# Designing a minibinder against a Sphingomonas DUF1579 domain-containing protein

Target, the DUF1579 domain-containing protein: MNDAASDNLTGSWSGIFNYPDGSPSTAFDATLQDAGGIIVGETIEPGDDLPNVSTTFHAWLEGRHDGDNVHFVKCYDDASRADYTVAYSGSVKGDGTEIAGIWDIPGIWSGTFIMFRQVGHAASIESEIAETVR

Starting minibinder: MTKKELQQAWGIVDKYSSNKEVTVEDLYEKLKKEKPEIYEKLKGYKFESAKDMHSKLIEMIKEAQ

Modelled complex:
């Protein structure tokens, strides 16, 4: 695992985002692809269930990072959430294993988020290679 | 209604919005259970559908600034 100034963020991430009114956090999973700081990806998060119906929300991510500063926009592909996008601004921490910051839905409200990935247990044993992986 | 109250209402409506069978009455039941004071203020409004409720709450939040 490289801990250089520009960690590659490609991988599977898990996170939560928090609401400004103290409502229970929403968990999500994300898959990111980071090519030279250009980020694309997708997320899945639970919707709330009604009897006999199980729901999830899928969204696309696009953005970039510059060193530790990360910015991406999330757009849900569900018609019920097509009226807004979510702007994420955060920082890479934990030697590339954590991104934390603020989500904002312009004109509506904002809150905090954090997301993590686990590097393989073996990968933490030895200093690893290379630098910018895309 | 205050901006914060509208945001809380919208958050609940948005949370349940993925189910295309959801109705305004279903959303009122969720509001009544989770945020009863907001439900009491909002129940006097007319919404044509769950999607209409979702969209109009956004407009109301923006106007409440």
């Amino acid at each position: 695992m490289n801990d250089a100034a520009s960690d590659n963020l490609t991988g599977s991430w898990s996170g939560i985002f928090n609401y400004p009114d103290g409502s229970p956090s929403t968990a999500f999973d994300a898959t990111l692809q980071d090519a030279g700081g250009i980020i694309v990806g997708e997320t899945i998060e639970p919707g709330d269930d009604l009897p006999n119906v199980s729901t999830t929300f899928h969204a696309w991510l696009e953005g970039r990072h510059d060193g530790d500063n990360v910015h991406f926009v999330k757009c849900y592909d569900d018609a019920s959430r097509a009226d807004y996008t979510v702007a994420y601004s955060g920082s890479v921490k934990g030697d590339g294993t954590e991104i934390a910051g603020i989500w904002d839905i312009p004109g509506i409200w904002s809150g905090t988020f954090i997301m993590f990935r686990q590097v393989g247990h073996a990968a933490s044993i030895e200093s690893e290679i290379a630098e910018t992986v895309r | 209604m205050t901006k914060k109250e509208l945001q809380q209402a919208w958050g609940i409506v948005d949370k349940y919005s993925s189910n295309k069978e959801v109705t305004v009455e279903d959303l009122y039941e969720k509001l009544k259970k989770e945020k009863p004071e907001i439900y009491e203020k909002l129940k006097g409004y007319k919404f044509e559908s769950a999607k209409d409720m979702h969209s109009k709450l956004i407009e109301m939040i923006k106007e409440a600034q």

All structures and effects described here come from computational predictions of the binding interface, not from measurements.

## Step 1: D14S

Q: The starting design is the first reference, meaning the best design so far. What happens when D14 in its first helix becomes serine?

A: The mutation is predicted to be deleterious, so the reference stays. D14 forms a salt bridge with target R81, hydrogen bonds to target Y84 and rests against both. Serine keeps only a backbone hydrogen bond to R81. Binder S17 and S18 find new hydrogen bonds nearby, but these apparently cannot replace a carboxylate that serves both an arginine and a tyrosine.

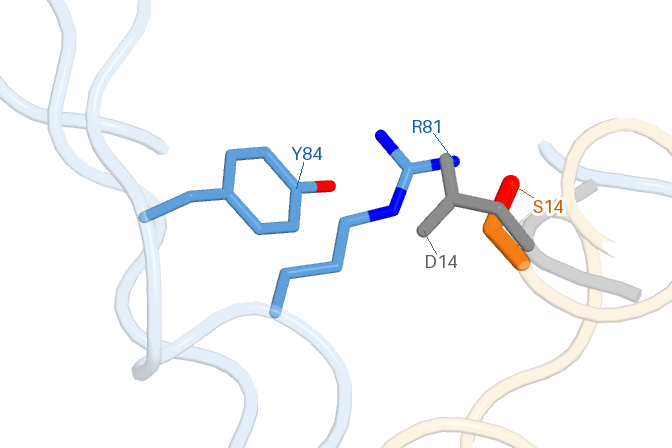
D14S beside target R81 and Y84, with the old side chain in gray, the new one in orange and target residues in blue. In every panel, a dashed line is a polar contact in that particular model; only those that persist from model to model count as bonds in the text.

## Step 2: S18Y

Q: How does tyrosine fare in place of S18, in the loop after the binder's first helix?

A: The variant is expected to be a weaker binder and is set aside. S18 lies against target F57. Tyrosine keeps that contact, extends to target T55 and D48, and hydrogen bonds to the D48 backbone, while binder Y16 loses its hydrogen bond to D48. The added contacts bring no benefit, perhaps because this loop is better suited to serine.

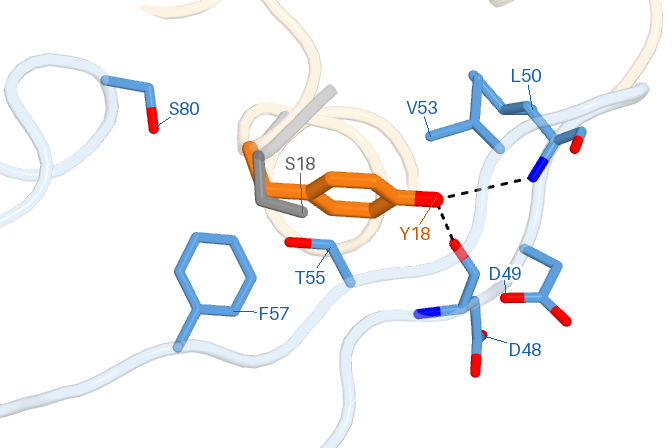
S18Y with target D48, T55, F57 and their neighbors.

## Step 3: Q7V and S18A

Q: What if binder Q7, in the first helix, becomes valine while S18 becomes alanine?

A: The pair is computed to be strongly unfavorable, and neither mutation is kept. Q7 hydrogen bonds to the backbone of target I108 and leans on target W109. Valine touches both, but its side chain cannot make that bond. Alanine still meets target F57 and adds T55. The lost hydrogen bond is a plausible cause, though the two mutations cannot be separated.

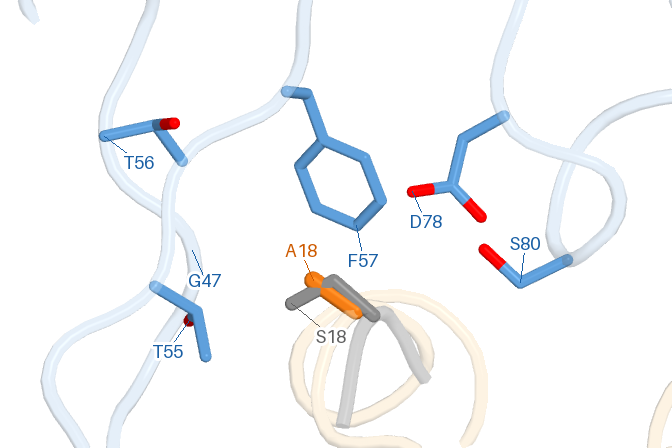
S18A near target T55, F57, D78 and S80.

## Step 4: G11Q and K62Q

Q: What comes of glutamines at binder G11, in the first helix, and K62, in the fourth?

A: Together they are predicted to be highly deleterious, leaving the reference unchanged. Q11 settles against target W109, which glycine only grazes, while Q62 gives up most of the lysine's contact with target G107. Binder N19 and V22 also come away from target V53 and L50. The binder may be sitting differently, but neither mutation can be singled out.

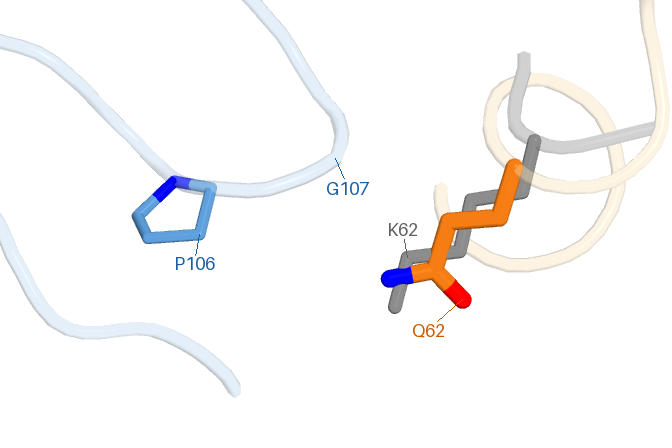
K62Q next to target P106 and G107.

## Step 5: Q7K and S18D

Q: How does the binder respond to lysine at position 7 together with aspartate at position 18?

A: It is expected to be a much weaker binder, and the pair is dropped. No reliable bound arrangement emerges, so the new contacts are unknown. The mutations replace the glutamine that bonds to the target I108 backbone and the serine beside target F57. Aspartate might be repelled by nearby target D48 and D78, but that is conjecture.

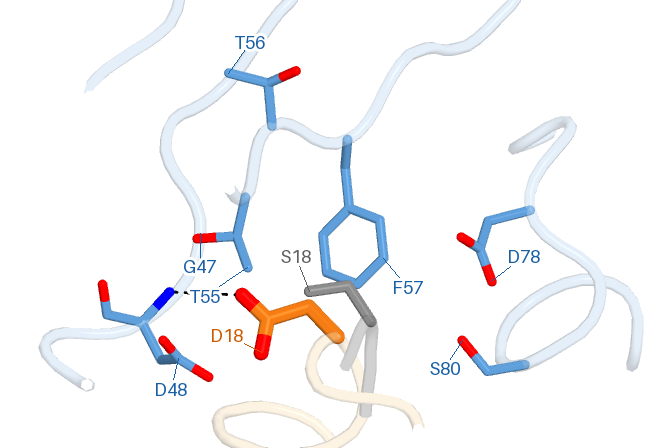
S18D among target D48, T55, F57 and D78.

## Step 6: E21R

Q: What does reversing the charge of binder loop residue E21 do?

A: The mutation is predicted to be neutral and is not adopted. E21 only brushes target V53, and arginine finds no lasting partner, so charge here seems to matter little. The hydrogen bond from binder Y16 to target D48 disappears, as it does in steps 1 to 4. Since the outcome is level here, that loss is unlikely to explain those steps.

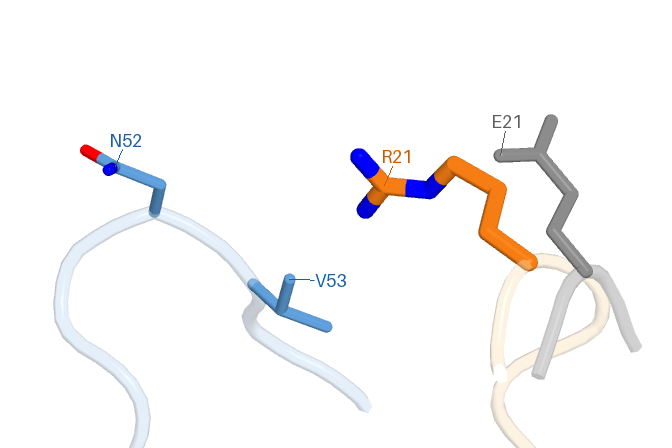
E21R near target N52 and V53.

## Step 7: K3F

Q: What is the effect of phenylalanine at K3, near the binder's N-terminus?

A: The computed effect is neutral, and the reference keeps K3. Both side chains only skim target I108, and a hydrophobic ring probably has little to offer without a surface to bury against. Binder Q65 gains a hydrogen bond to the target G107 backbone and binder Y16 again loses its bond, with no net change.

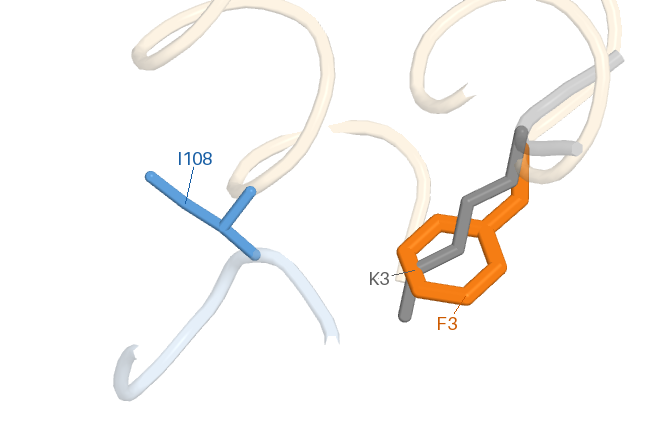
K3F beside target I108.

## Step 8: K62E

Q: What happens when binder K62 alone becomes glutamate?

A: This mutation is computed to be unfavorable, so lysine stays. K62 lies along target G107, which the shorter glutamate scarcely reaches. Lysine's long, flexible chain may suit this loop, and its positive charge may suit an acidic target. This step cannot distinguish shape from charge.

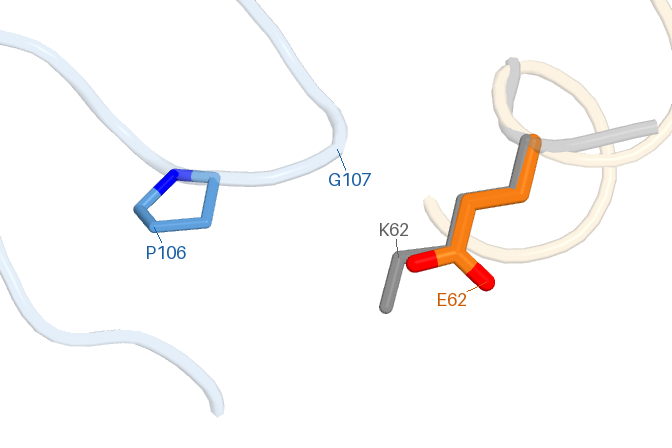
K62E alongside target P106 and G107.

## Step 9: I58L and K62L

Q: How do leucines fare at both I58 and K62 in the binder's fourth helix?

A: The variant is expected to be a far weaker binder and is discarded. L58 contacts target I108 just as isoleucine does, and L62 keeps target G107 while adding I108. The contacts do not explain the drop. They do suggest that merely touching G107 is not all that matters, although either mutation could be responsible.

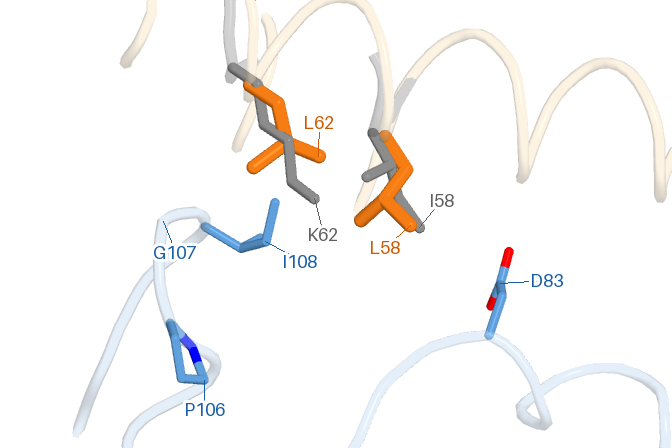
I58L and K62L with target D83, P106, G107 and I108.

## Step 10: Q7W

Q: What does tryptophan do in place of binder Q7?

A: It is predicted to be severely deleterious, and Q7 remains. The complex can no longer be modelled with confidence. Glutamine offers a slim chain to target W109 and an amide to the target I108 backbone, and a rigid indole probably cannot reproduce that geometry. A need for this particular fit would also agree with the valine and lysine variants.

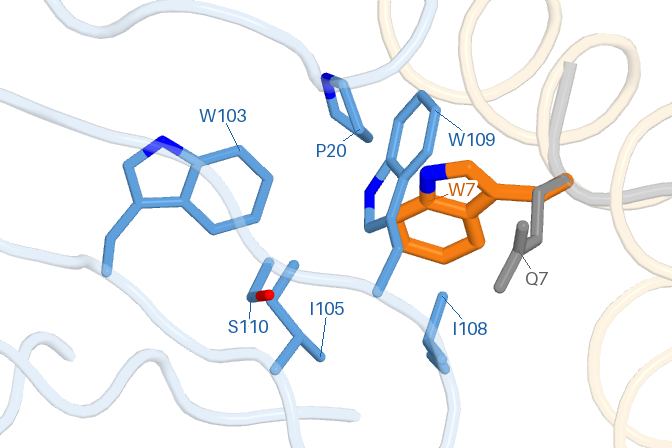
Q7W, laid onto the reference pose, near target I105, I108 and W109.

## Step 11: Q7V and D14K

Q: What if valine at binder position 7 is combined with lysine at position 14?

A: The combination is computed to be very unfavorable and is not carried forward. Again there is no dependable bound structure. Valine cannot supply the hydrogen bond to the target I108 backbone, and lysine would put a positive charge where aspartate pairs with target R81. Both are plausible liabilities, and their shares are unknown.

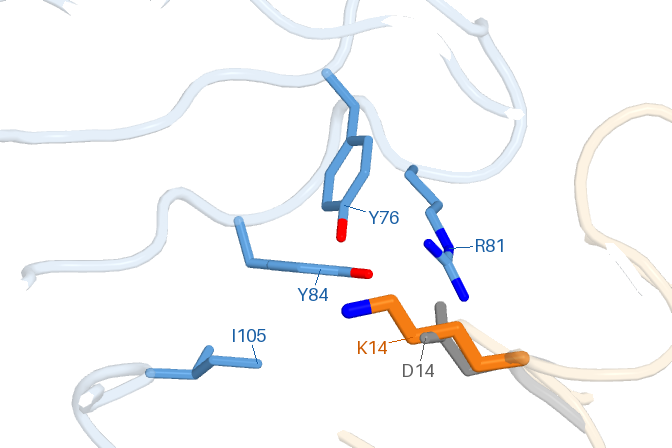
D14K, laid onto the reference pose, near target Y76, R81, Y84 and I105.

## Step 12: Y16L

Q: How does leucine compare with Y16 at the end of the binder's first helix?

A: Y16L is predicted to be beneficial, and this variant becomes the reference. Tyrosine touches target D48 and hydrogen bonds to it. Leucine gives up the bond but nestles along target D48, D49 and L50. Binder D26 now meets L50 too, and binder K30 forms a salt bridge with D48, though binder K15 stops resting on that residue. A compact aliphatic side chain seems to let this target loop settle against the binder, with leucine meeting leucine.

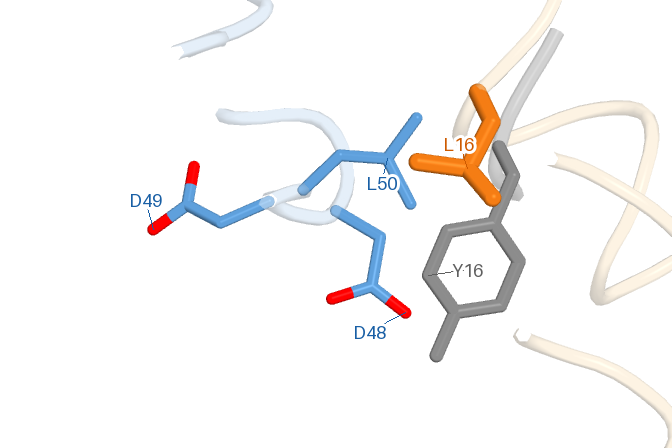
Y16L against target D48, D49 and L50.

## Step 13: D14E and D26L

Q: With L16 in place, what follows from glutamate at binder D14 plus leucine at D26, in the second helix?

A: A much weaker binder is expected, so the Y16L design remains the reference. E14 reproduces the aspartate's interactions with target R81 and Y84, including the salt bridge. L26, although hydrophobic, largely loses the contact D26 has with target L50. That loss may matter, or the longer glutamate may hold its partners in a strained geometry. The pair leaves this open.

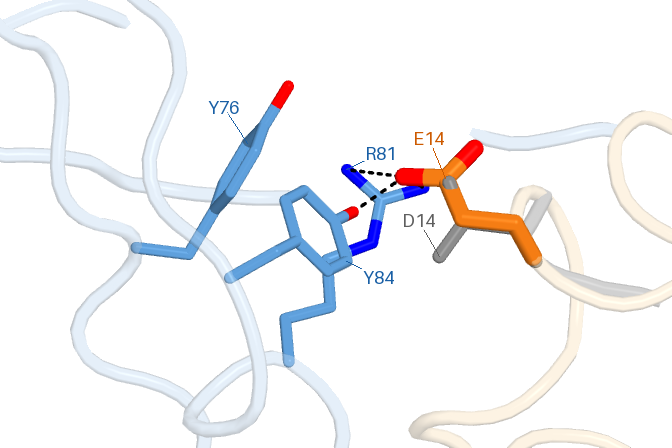
D14E with target Y76, R81 and Y84.

## Step 14: I58M and E59K

Q: What happens when the binder's fourth helix takes methionine at I58 and lysine at E59?

A: The pair is computed to be favorable, and both mutations join L16 in the new reference. Isoleucine reaches only target I108, whereas the longer, unbranched methionine also spans target D83 and Y84. Binder K62 gains contact with I108 as well. Position 59 has no stable target contact before or after. Methionine is the more visible candidate for the gain, but the charge reversal could also help near an acidic target.

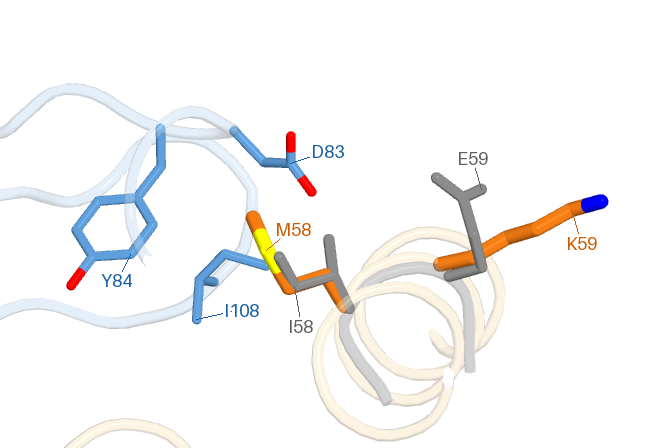
I58M and E59K with target D83, Y84 and I108.

## Step 15: Q65N

Q: What does shortening the binder's last residue, Q65, to asparagine do?

A: The change is predicted to be neutral, and glutamine is retained. In the current reference, Q65 touches target G107 and hydrogen bonds to its backbone. Asparagine holds neither contact. Chain ends are often mobile, which may be why this hydrogen bond counts for so little.

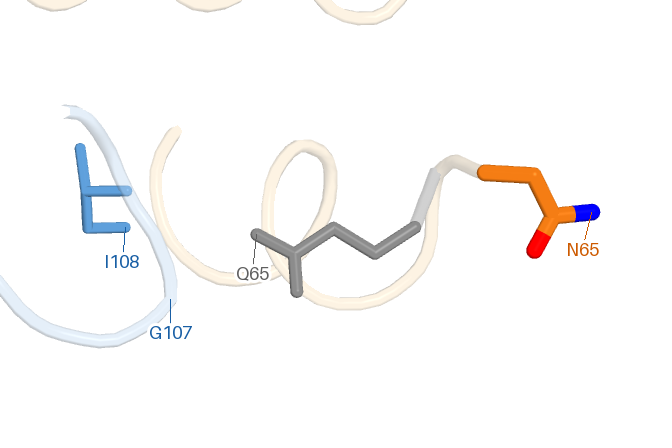
Q65N near target G107 and I108.

## Step 16: E5D and Q8S

Q: How do aspartate at E5 and serine at Q8, both in the binder's first helix, affect the design?

A: The variant is expected to bind about as well as the reference, which stays as it is. Position 5 has no persistent target contact with either acid. Q8 rests on target D21, and serine replaces that contact with a hydrogen bond. The exchange looks even, perhaps because an exposed hydrogen bond must compete with water.

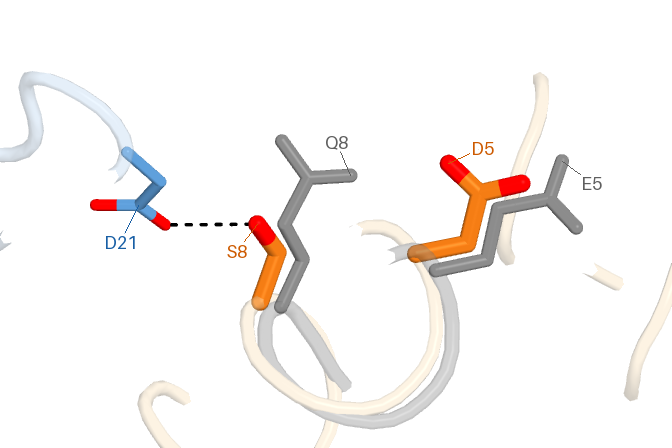
E5D and Q8S with target D21.

## Step 17: M58L

Q: What if binder M58 becomes leucine while K59 is left in place?

A: The mutation is predicted to be deleterious, so methionine stays. Leucine keeps target D83 and I108 but misses Y84, and binder K62 slips off target G107. This isolates a preference for methionine over leucine. Since isoleucine also misses Y84, reaching that ring is a reasonable explanation, though the contribution of K59 remains untested.

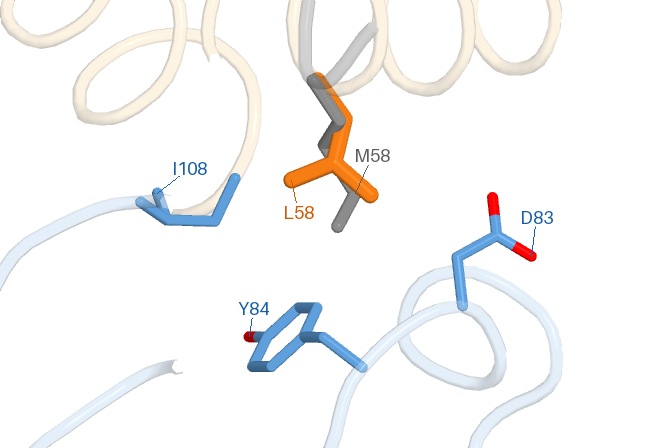
M58L beside target D83, Y84 and I108.

## Step 18: Q8S and G11H

Q: What results from pairing serine at binder position 8 with histidine at G11?

A: The pair is computed to be neutral and is not taken up. S8 again hydrogen bonds to target D21. Where glycine hardly meets target W109, histidine lies against both W109 and target Y19, while binder K15 loses its own contact with Y19. One contact may simply be replacing another. Position 11 evidently has room for a side chain, so bulk alone is unlikely to explain step 4.

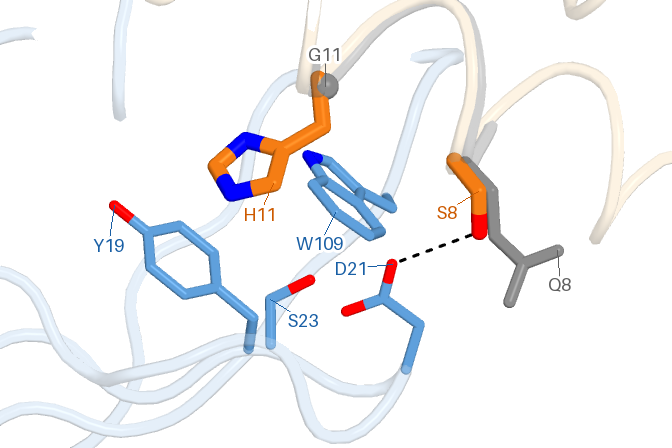
Q8S and G11H with target Y19, D21, S23 and W109.

## Step 19: W10D

Q: What is the effect of aspartate in place of W10 in the binder's first helix?

A: It is predicted to be strongly deleterious, and the reference keeps W10. No trustworthy binding mode is found for the variant. Tryptophan covers a hydrophobic patch formed by target Y84, I105, I108 and W109. A small, charged aspartate would probably leave that patch unfilled and be costly to bury.

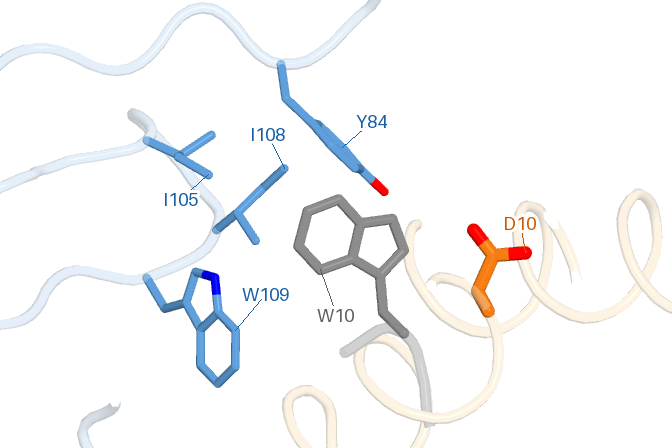
W10D facing target Y84, I105, I108 and W109.

## The final design

The best design is the reference from step 14, carrying Y16L, I58M and E59K. It is expected to be a much stronger binder than the starting design, and its interface is modelled with confidence.

Final minibinder: MTKKELQQAWGIVDKLSSNKEVTVEDLYEKLKKEKPEIYEKLKGYKFESAKDMHSKLMKMIKEAQ

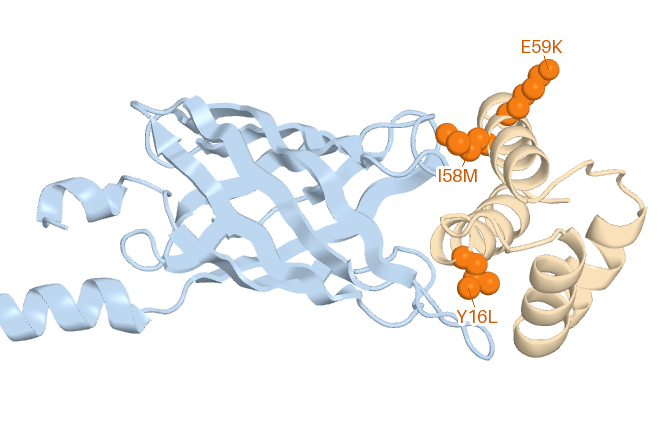
The whole final complex, with the target in pale blue, the binder in pale orange and side chains that differ from the start as orange spheres.

## What this target wants from a binder

The predictions favor a large aromatic, binder W10, on the patch of target Y84, I105, I108 and W109, flanked by precise polar partners. Binder Q7 supplies an amide to the target I108 backbone, and binder D14 supplies a carboxylate to target R81 and Y84.

Around this center, they favor a compact aliphatic residue, binder L16, against the target loop from D48 to L50, and a long, flexible one, binder M58, spanning target D83, Y84 and I108. Serine at binder position 18, beside target F57, and lysine at 62, beside target G107, outperform every variant that replaces them, though several of those variants carry a second mutation.

The predictions disfavor aspartate at binder position 10, tryptophan at 7, loss of the acid at 14, tyrosine at 18, leucine at 58 and glutamate at 62. Binder positions 3, 5, 8, 21 and 65 tolerate the substitutions tried, as does histidine at 11 alongside S8, but none offers a gain. Extra contacts alone do not earn a better prediction against this target: the shape and chemistry of each side chain appear to matter more.